# Nanobody chemistry against the threonine-rich strands of uS17

## The site and the starting nanobody

The target is the small ribosomal subunit protein uS17 from Candidatus Jorgensenbacteria, a protein whose relatives bind ribosomal RNA. The site poses an awkward chemical problem. It is mostly β-strand, lined with threonines that offer a methyl group and a hydroxyl side by side, and dotted with charged residues of both signs. Greasy surface is scarce and scattered. A binder has to cover small nonpolar patches while leaving no charge or polar group badly matched.

The target sequence is: MRKLKGTIVSDTMNRTRVIEITRTKKHRRYERYFTVTKRLKADDPKNEYKTGEAVVIEETRPLSKEKRWRVVARISNK

The starting nanobody, a single-domain antibody, is: QVQLVETGGGLVQPGGSLRLSCTASGFTLRDYATTWYRQAPGKQRELVAVIASRGGGTNYTDSVRGRFTISRDNTKNMVYLQMNSLKPEDTAVYYCNVYEIDSWGQGTQVTVSS

Co-folded model of the target and the binder:
């Protein structure tokens, strides 16, 4: 099961959170760094996680066309 | 070296306004979600607002919705928190943070007192 870490940027949908994940990648040819950002929908069946929290999401069997992830843990924000 | 610095705090009367600034060096804020937190004496740090990367949206905790506005200025590599209709309950040290950078500044004190 793949796990990813990111920040919740929306909690307005029932049982669904939008997570933003930004990664730094190295350009092989130029030895320079660039960033890649994606937004993923993850299941939160208890509406437990809130906007601004850093969380772990885990890949699941598809819950819908767009929801293949589940929020599984809160990362400390300290 | 990567760094986040908060400025703009101060003493203000209830109903007043302040604009906080979060300035980044060593990385580009536009590429990341940026979150404002606050911590009042004797209380746990709480979330205030978040702005998603690049033209993404914003969100707020319920206690500040409609009064606070988070925004960014990518040309200055800054994120702002405009705080209007301030209340004594808003008294706290305010911090900006980017999860992926894992760096915290010293914060900026906001005091709302008559």
């Amino acid at each position: 099961m793949r796990k990813l870490k990111g920040t919740i940027v929306s909690d307005t949908m029932n049982r669904t959170r939008v997570i933003e994940i930004t990664r730094t990648k190295k350009h092989r040819r130029y030895e320079r760094y660039f960033t890649v950002t994606k937004r993923l929908k993850a299941d939160d069946p208890k509406n437990e996680y809130k906007t601004g929290e850093a969380v772990v999401i885990e890949e699941t069997r598809p819950l819908s066309k767009e929801k293949r992830w589940r929020v599984v843990a809160r990362i400390s924000n300290k | 070296q990567v760094q986040l610095v908060e400025t703009g705090g101060g003493l203000v009367q209830p109903g007043g306004s302040l604009r906080l600034s979060c300035t980044a060096s060593g990385f580009t804020l536009r590429d990341y979600a940026t979150t404002w937190y606050r911590q009042a004496p004797g209380k746990q740090r709480e979330l205030v607002a978040v702005i998603a990367s690049r033209g993404g949206g914003t969100n707020y905790t319920d206690s500040v919705r409609g009064r606070f506005t988070i925004s960014r200025d990518n040309t200055k590599n800054m994120v702002y928190l405009q705080m209007n209709s301030l209340k004594p309950e808003d008294t706290a040290v305010y911090y900006c943070n980017v999860y992926e950078i894992d760096s915290w500044g010293q914060g900026t004190q906001v005091t709302v007192s008559s």

Residues are numbered sequentially along each chain, not by an antibody scheme. Structures and binding outcomes alike are computed here, never measured, and whether any of these designs really binds is unknown. Each mutant is built on the baseline, the best design so far, which changes only where the text says so.

In the starting model, CDR1 and CDR2 lie along the strands bearing the target's Glu20, Thr22, Thr35, Thr37 and Arg39, while CDR3 reaches Lys5, Ala54 and Ile75.

## Thr22, Glu20 and the Lys5 patch

The first mutant combines aspartate 31 to threonine and tyrosine 32 to glutamate in CDR1 with serine 53 to glutamine in CDR2. It is predicted to strongly destabilize the complex. In the baseline, Asp31 bonds through its backbone to the target's Thr22 and Thr37 and through its side chain to the target's Thr35, Tyr32 lies against Thr22, and Ser53 hydrogen-bonds to Glu20 and, by its backbone, to Arg39 as well. The mutant cannot be placed reliably, so its new contacts are unknown. Losing the aromatic surface over Thr22 may contribute.

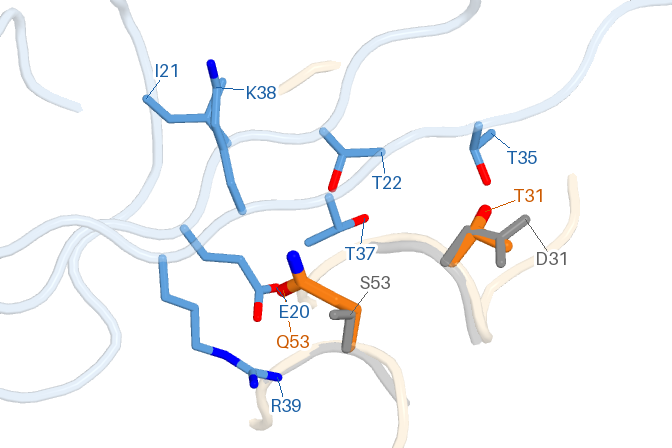
Serine 53 to glutamine and aspartate 31 to threonine, laid onto the earlier pose, near target residues Glu20, Thr22, Thr35 and Arg39; old side chains are gray, new ones orange and the target's blue. Each close-up shows one of several predicted models, with close polar atoms joined by dashes; the description keeps to bonds found in a majority of the models.

The next mutant pairs arginine 54 to tyrosine in CDR2 with tyrosine 99 to glycine in CDR3. This one is predicted to destabilize the complex, though less severely. Arg54 only grazes the target's Thr35 in the baseline, whereas Tyr99 covers Lys5, Ala54 and Ile75. No dependable pose emerges for the mutant. Glycine has no side chain to cover that patch, which probably matters.

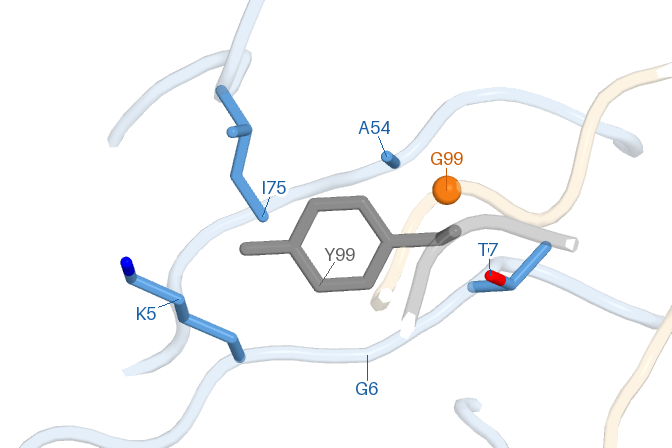
Tyrosine 99 to glycine beside the target's Lys5, Ala54 and Ile75.

Aspartate 31 to asparagine, valine 50 to tyrosine and tyrosine 99 to asparagine come together in the following mutant, touching all three CDRs. The complex is predicted to be strongly destabilized. Val50, in CDR2, normally rests against the target's Val9 and Thr51, and the other two residues hold the contacts already described. Where the new side chains go is unclear. Asparagine at 99 is small and polar, likely a poor stand-in for an aromatic ring.

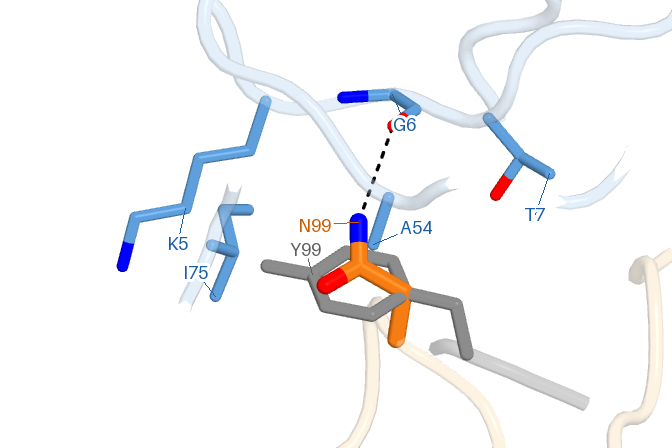
Tyrosine 99 to asparagine beside the target's Lys5, Ala54 and Ile75.

Serine 53 to tyrosine is then combined with glutamate 100 to aspartate in CDR3. Again the prediction is strong destabilization. Ser53 sits close to Glu20 and Arg39, and the side chain of Glu100 hydrogen-bonds to the backbone of the target's Thr22. The model does not settle on a position for the mutant. Tyrosine is much bulkier than serine and may not fit so close to the strands, but the shorter acid at 100 could also play a part.

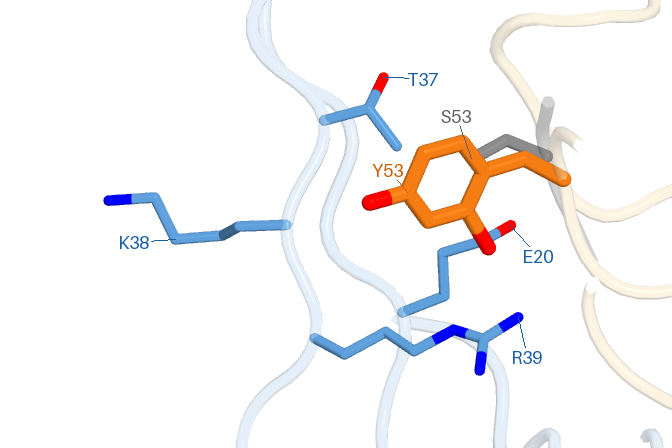
Serine 53 to tyrosine near the target's Glu20, Thr37 and Arg39.

## The aromatic contacts at Tyr32 and Tyr99

This mutant carries tyrosine 32 to arginine, glycine 56 to proline in CDR2 and tyrosine 99 to phenylalanine. It is predicted to strongly destabilize the complex. Tyr32 covers the target's Thr22, Gly56 lightly touches Arg39, and Tyr99 spans the Lys5 patch. The mutant's contacts cannot be read with confidence. Arginine at 32 replaces a ring with a flexible charged chain, a plausible cost, although the three mutations are not separated.

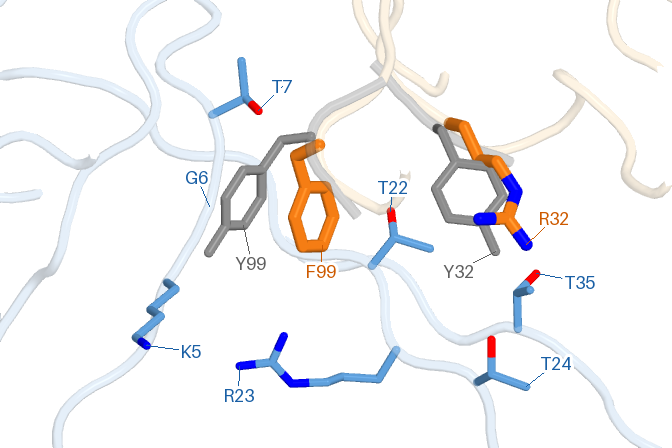
Tyrosine 99 to phenylalanine and tyrosine 32 to arginine, laid onto the earlier pose, near the target's Lys5, Thr22 and Thr35.

Tyrosine 32 to asparagine, asparagine 59 to aspartate in CDR2 and tyrosine 99 to aspartate form the next combination. A large destabilization is predicted. Besides the two tyrosine contacts, the baseline has Asn59 leaning on the target's Thr51. The pose is too uncertain to say what replaces them. Both rings are gone, and that shared loss of aromatic surface is the simplest inference.

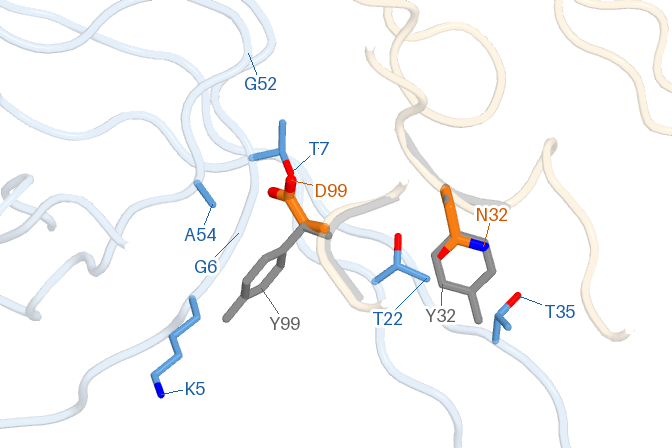
Tyrosine 99 to aspartate and tyrosine 32 to asparagine, laid onto the earlier pose, near the target's Lys5, Thr22 and Ala54.

The same two positions change once more, with tyrosine 32 to aspartate and tyrosine 99 to lysine. The complex is predicted to be strongly destabilized. Thr22 and the Lys5 patch lose their aromatic partners, and no trustworthy new arrangement appears. Residue 99 has now been tried with a negative and a positive charge, so the missing ring seems a better explanation than the sign of the charge.

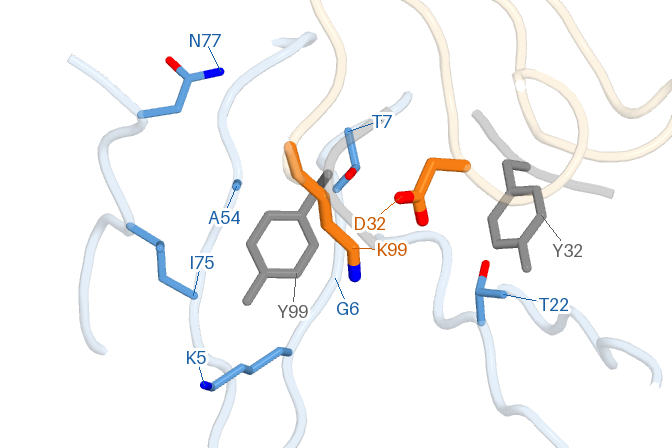
Tyrosine 99 to lysine and tyrosine 32 to aspartate near the target's Lys5, Thr22 and Ile75.

## CDR2 beside Thr51 and Arg39

Here threonine 35 to aspartate, in CDR1, joins serine 53 to threonine and asparagine 59 to glycine in CDR2. The mutant is predicted to strongly destabilize the complex. The binder's Thr35 makes slight contact with the target's Thr7 and Gly52, Ser53 bonds to Glu20 and Arg39, and Asn59 touches Thr51. The new contacts remain unresolved. Aspartate may be costly because it brings a charge to an uncharged spot, but any of the three could be responsible.

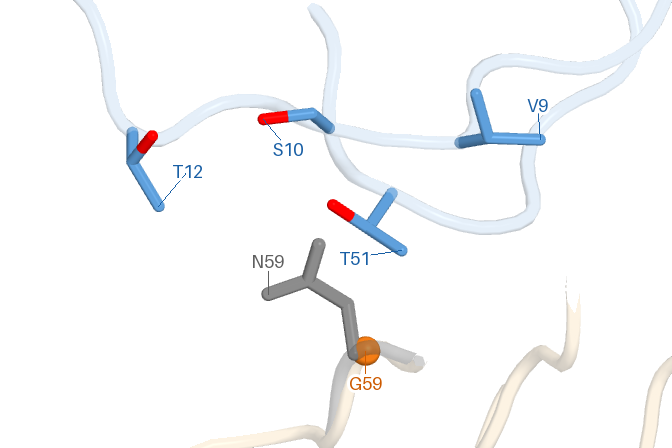
Asparagine 59 to glycine, laid onto the earlier pose, near the target's Val9, Ser10 and Thr51.

Tyrosine 32 to proline and arginine 54 to asparagine make up the following mutant. Its predicted effect is a strong destabilization. Tyr32 loses its place against the target's Thr22, while Arg54 has little contact to lose. The model offers no clear picture of the replacement. Proline is compact and not aromatic, so it probably covers Thr22 poorly.

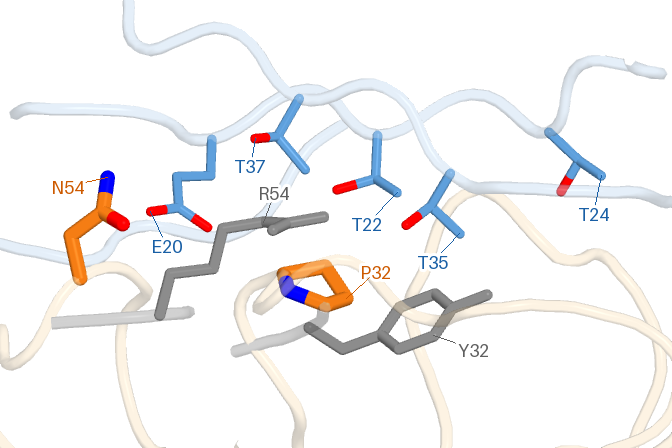
Tyrosine 32 to proline and arginine 54 to asparagine near the target's Thr22, Thr35 and Thr37.

The next mutant joins glycine 55 to aspartate in CDR2 with tyrosine 99 to phenylalanine in CDR3. It is predicted to stabilize the complex and becomes the new baseline. Gly55 has no lasting contact with the target, and Asp55 now lightly touches Arg39. Phe99 keeps Lys5, Ala54 and Ile75 and adds Gly6. Phenylalanine retains the ring without the hydroxyl, which may suit the nonpolar part of this patch, though the gain cannot be divided between the two mutations.

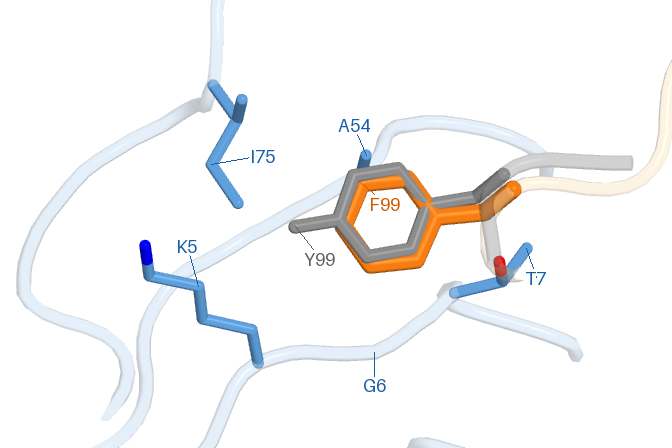
Tyrosine 99 to phenylalanine beside the target's Lys5, Gly6, Ala54 and Ile75.

## Between Thr7, Glu20 and Gly52

Three mutations follow: alanine 33 to proline and threonine 35 to valine in CDR1, and serine 53 to threonine in CDR2. Together they are predicted to stabilize the complex, and all three enter the baseline. Pro33 gives up a backbone hydrogen bond to Glu20 but lies against both Thr7 and Glu20, and Val35 stays against Gly52. Thr53 keeps its backbone bonds to Glu20 and Arg39 and a side-chain bond to Glu20, and now also covers Glu20 and Thr37. Nearby, Asp55 forms a salt bridge with Arg39, and Arg54's side chain bonds to the backbone of Thr37 despite the like charge of Arg39. Asp31 and Glu100 each lose a hydrogen bond to Thr22. Extra nonpolar surface may outweigh those losses, but no single mutation can claim the gain.

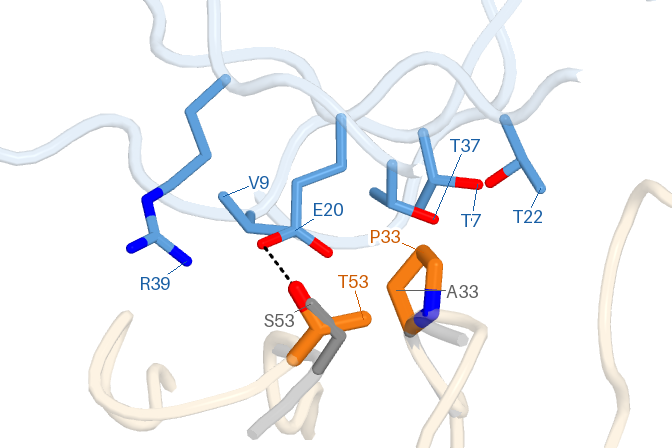
Serine 53 to threonine and alanine 33 to proline near the target's Thr7, Glu20, Thr37 and Arg39.

Tyrosine 32 to arginine returns, now with valine 50 to proline and glycine 56 to glutamate. The complex is predicted to be strongly destabilized. At stake are Tyr32's contact with the target's Thr22, Val50's with Val9 and Thr51, and Gly56's faint touch on Arg39. What the mutant does instead cannot be told. Losing the ring at 32 remains a reasonable partial explanation.

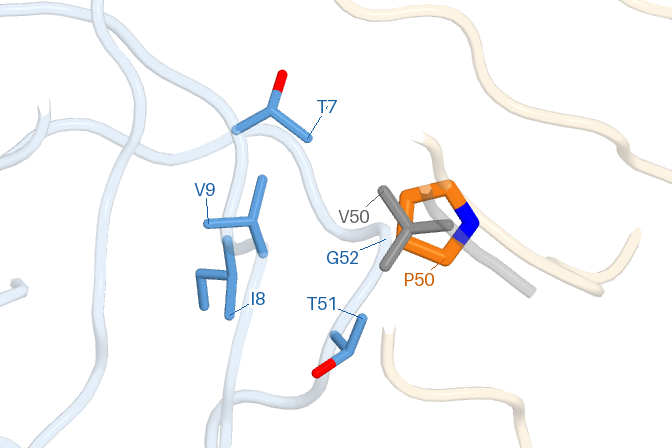
Valine 50 to proline near the target's Val9, Thr51 and Gly52.

Arginine 54 to phenylalanine, asparagine 59 to aspartate and phenylalanine 99 to tyrosine are tested together. Strong destabilization is predicted. In this baseline Arg54 bonds to the backbone of Thr37, Asn59's side chain bonds to the backbone of Val9 and touches Ser10 and Thr51, and Phe99 covers the Lys5 patch. The mutant's pose is not dependable. Phenylalanine at 54 cannot make a side-chain hydrogen bond, one likely loss among several possible ones.

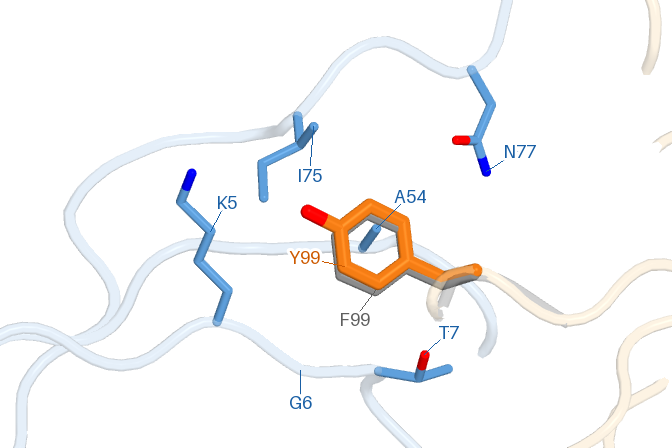
Phenylalanine 99 to tyrosine near the target's Lys5, Ala54 and Ile75.

Two CDR1 mutations come next, arginine 30 to tyrosine and valine 35 to leucine. They are predicted to strongly destabilize the complex. Residue 30 has no steady target contact before or after. Leu35 keeps Gly52 and gains Thr7, while Leu47, in the framework, loses its contact with Glu53. That small loss does not explain so large an effect; leucine's extra bulk may disturb the fit, but the contacts do not show it.

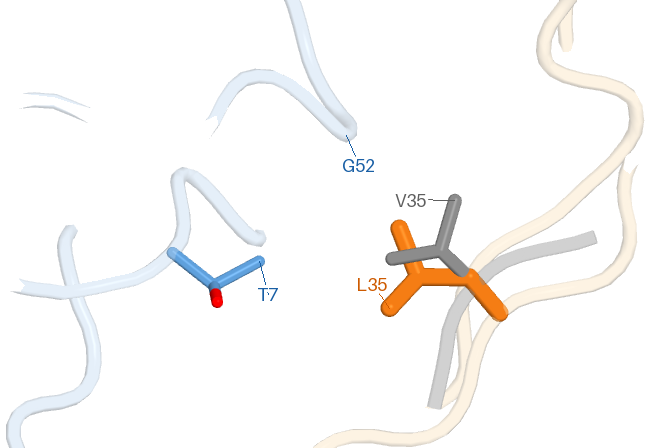
Valine 35 to leucine near the target's Thr7 and Gly52.

Proline 33 to tyrosine, asparagine 59 to histidine and glutamate 100 to glutamine form another mutant. Its predicted effect is strongly destabilizing. Pro33 sits against Thr7 and Glu20, Asn59 bonds to the backbone of Val9, and Glu100 lies against Thr22. None of their replacements can be located reliably. Tyrosine is far larger than proline and may crowd the strands, though the other two changes are not excluded.

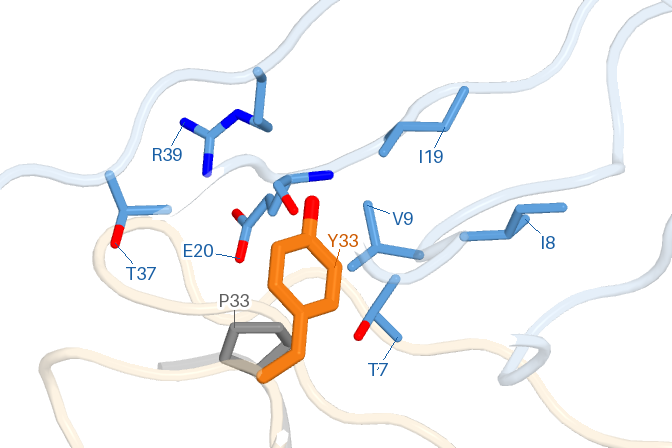
Proline 33 to tyrosine, laid onto the earlier pose, near the target's Thr7, Val9 and Glu20.

## From Thr35 across to Arg39

This mutant has aspartate 31 to leucine in CDR1, threonine 58 to alanine in CDR2 and aspartate 102 to glycine in CDR3. It is predicted to stabilize the complex, and all three mutations join the baseline. Leu31 keeps both the contact with the target's Thr35 and the backbone bond to Thr37. Residues 58 and 102 have no steady target contact in either version, while Asn97, in CDR3, gains a hydrogen bond to Asn77. A nonpolar side chain may suit Thr35's methyl group better than a charged one, but the contacts do not settle which mutation helps.

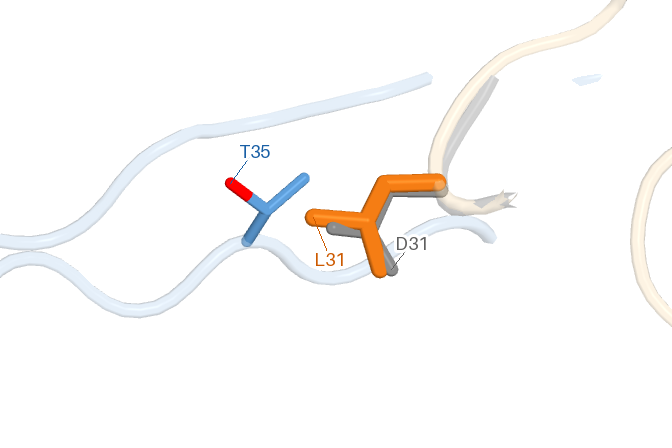
Aspartate 31 to leucine beside the target's Thr35.

Proline 33 to alanine, threonine 53 to serine and aspartate 55 to glycine restore three starting residues at once. The complex is predicted to be strongly destabilized. Ala33 regains the backbone bond to Glu20 but loses contact with Val9 and Glu20. Ser53 loses its backbone bond to Arg39 and its cover of Glu20 and Thr37, though its side chain now bonds to both Glu20 and Arg39. Gly55 only grazes Arg39. Further off, Tyr32 leaves the target's Thr35, Tyr37 loses a bond to Asn77, and Arg54 loses Thr37. Glycine cannot replace aspartate's charge opposite Arg39, a probable part of the cost.

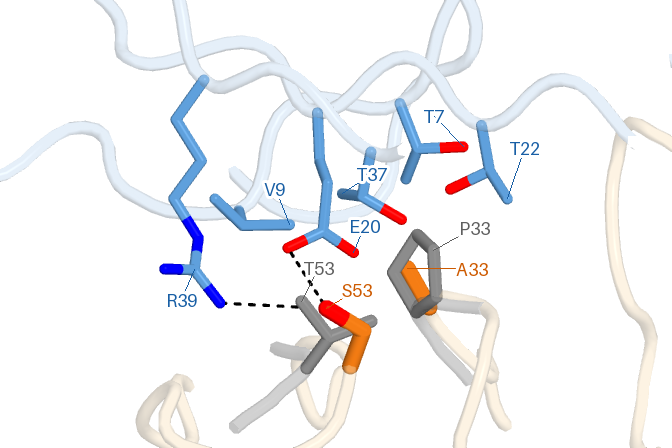
Threonine 53 to serine and proline 33 to alanine near the target's Thr7, Val9, Glu20 and Arg39.

CDR2 alone changes in the next mutant: threonine 53 to arginine, aspartate 55 to glutamate and glycine 56 to histidine. A strong destabilization is predicted. Thr53's bonds to Glu20 and Arg39 and Asp55's salt bridge are the main contacts at risk, and the new pose is unclear. Glutamate keeps the negative charge, so the much larger side chain at 53 is a likelier problem, though not an isolated one.

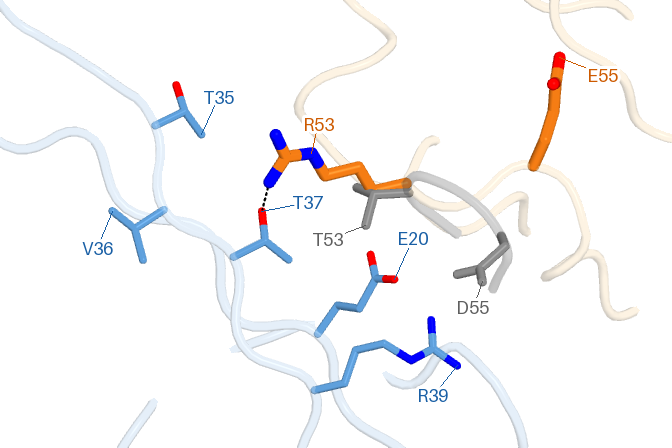
Threonine 53 to arginine and aspartate 55 to glutamate near the target's Glu20, Thr37 and Arg39.

Tyrosine 32 to aspartate, alanine 52 to tyrosine and aspartate 55 to glutamate are combined in another mutant. It is predicted to strongly destabilize the complex. Tyr32 now covers both Thr22 and Thr35 of the target, Ala52 rests on Val9, and Asp55 pairs with Arg39. The mutant has no reliable placement. Tyrosine at 52 is probably too large for a spot that alanine fills, and the ring at 32 is lost as well.

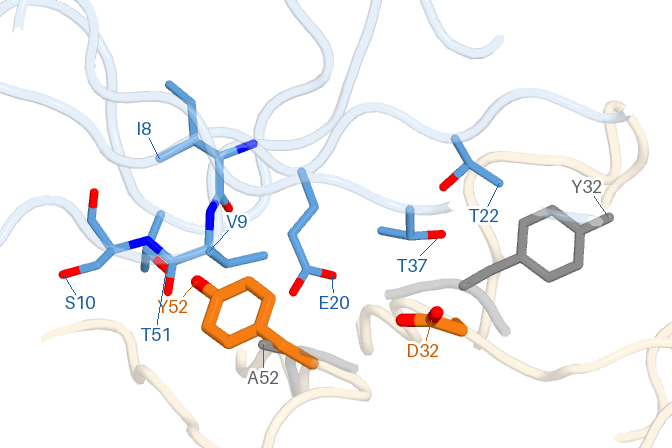
Alanine 52 to tyrosine and tyrosine 32 to aspartate, laid onto the earlier pose, near the target's Val9, Glu20 and Thr22.

## The final design

The best design is the baseline that carries leucine 31, proline 33, valine 35, threonine 53, aspartate 55, alanine 58, phenylalanine 99 and glycine 102. It is predicted to be far more stable in complex than the start, with moderate confidence in its modelled interface.

The final sequence is: QVQLVETGGGLVQPGGSLRLSCTASGFTLRLYPTVWYRQAPGKQRELVAVIATRDGGANYTDSVRGRFTISRDNTKNMVYLQMNSLKPEDTAVYYCNVFEIGSWGQGTQVTVSS

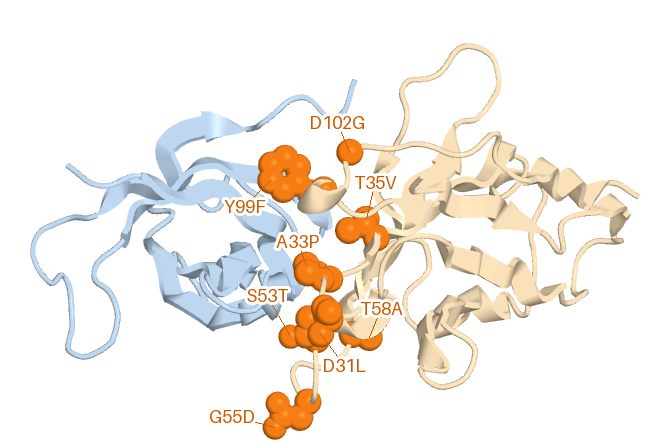
The whole final complex, with the target pale blue, the binder pale orange and the side chains that differ from the start as orange spheres.

## What this target wants from a binder

The predictions favor an aromatic residue at each end of the interface. At 32, tyrosine covers the target's Thr22 and Thr35, and every mutant that replaces it, whether with a charged residue, asparagine or proline, is predicted to be worse. At 99, a ring suits the patch of Lys5, Ala54 and Ile75. Phenylalanine belongs to the final design, while glycine, asparagine, aspartate and lysine all appear in destabilized mutants. Each of these came with other mutations, so the pattern is stronger than any single case.

Between those ends, the predictions favor compact side chains close to the strands. Threonine at 53 serves Glu20, Arg39 and Thr37, whereas glutamine, tyrosine and arginine there accompany strong losses. Proline at 33, valine at 35 and 50, and alanine at 52 fit the same picture, and bulky replacements at these positions are best avoided. Leucine at 31 looks suitable against Thr35, with less certainty.

Polar groups seem to pay where they have a defined partner: aspartate 55 with Arg39, arginine 54 with the backbone of Thr37, and asparagine 59 with the backbone of Val9. No replacement tried at 54 or 59 sits in a stabilized mutant, and glutamate at 55 appears only in destabilized ones, though never alone. A sensible next design would keep these partners and the two rings, and change one position at a time.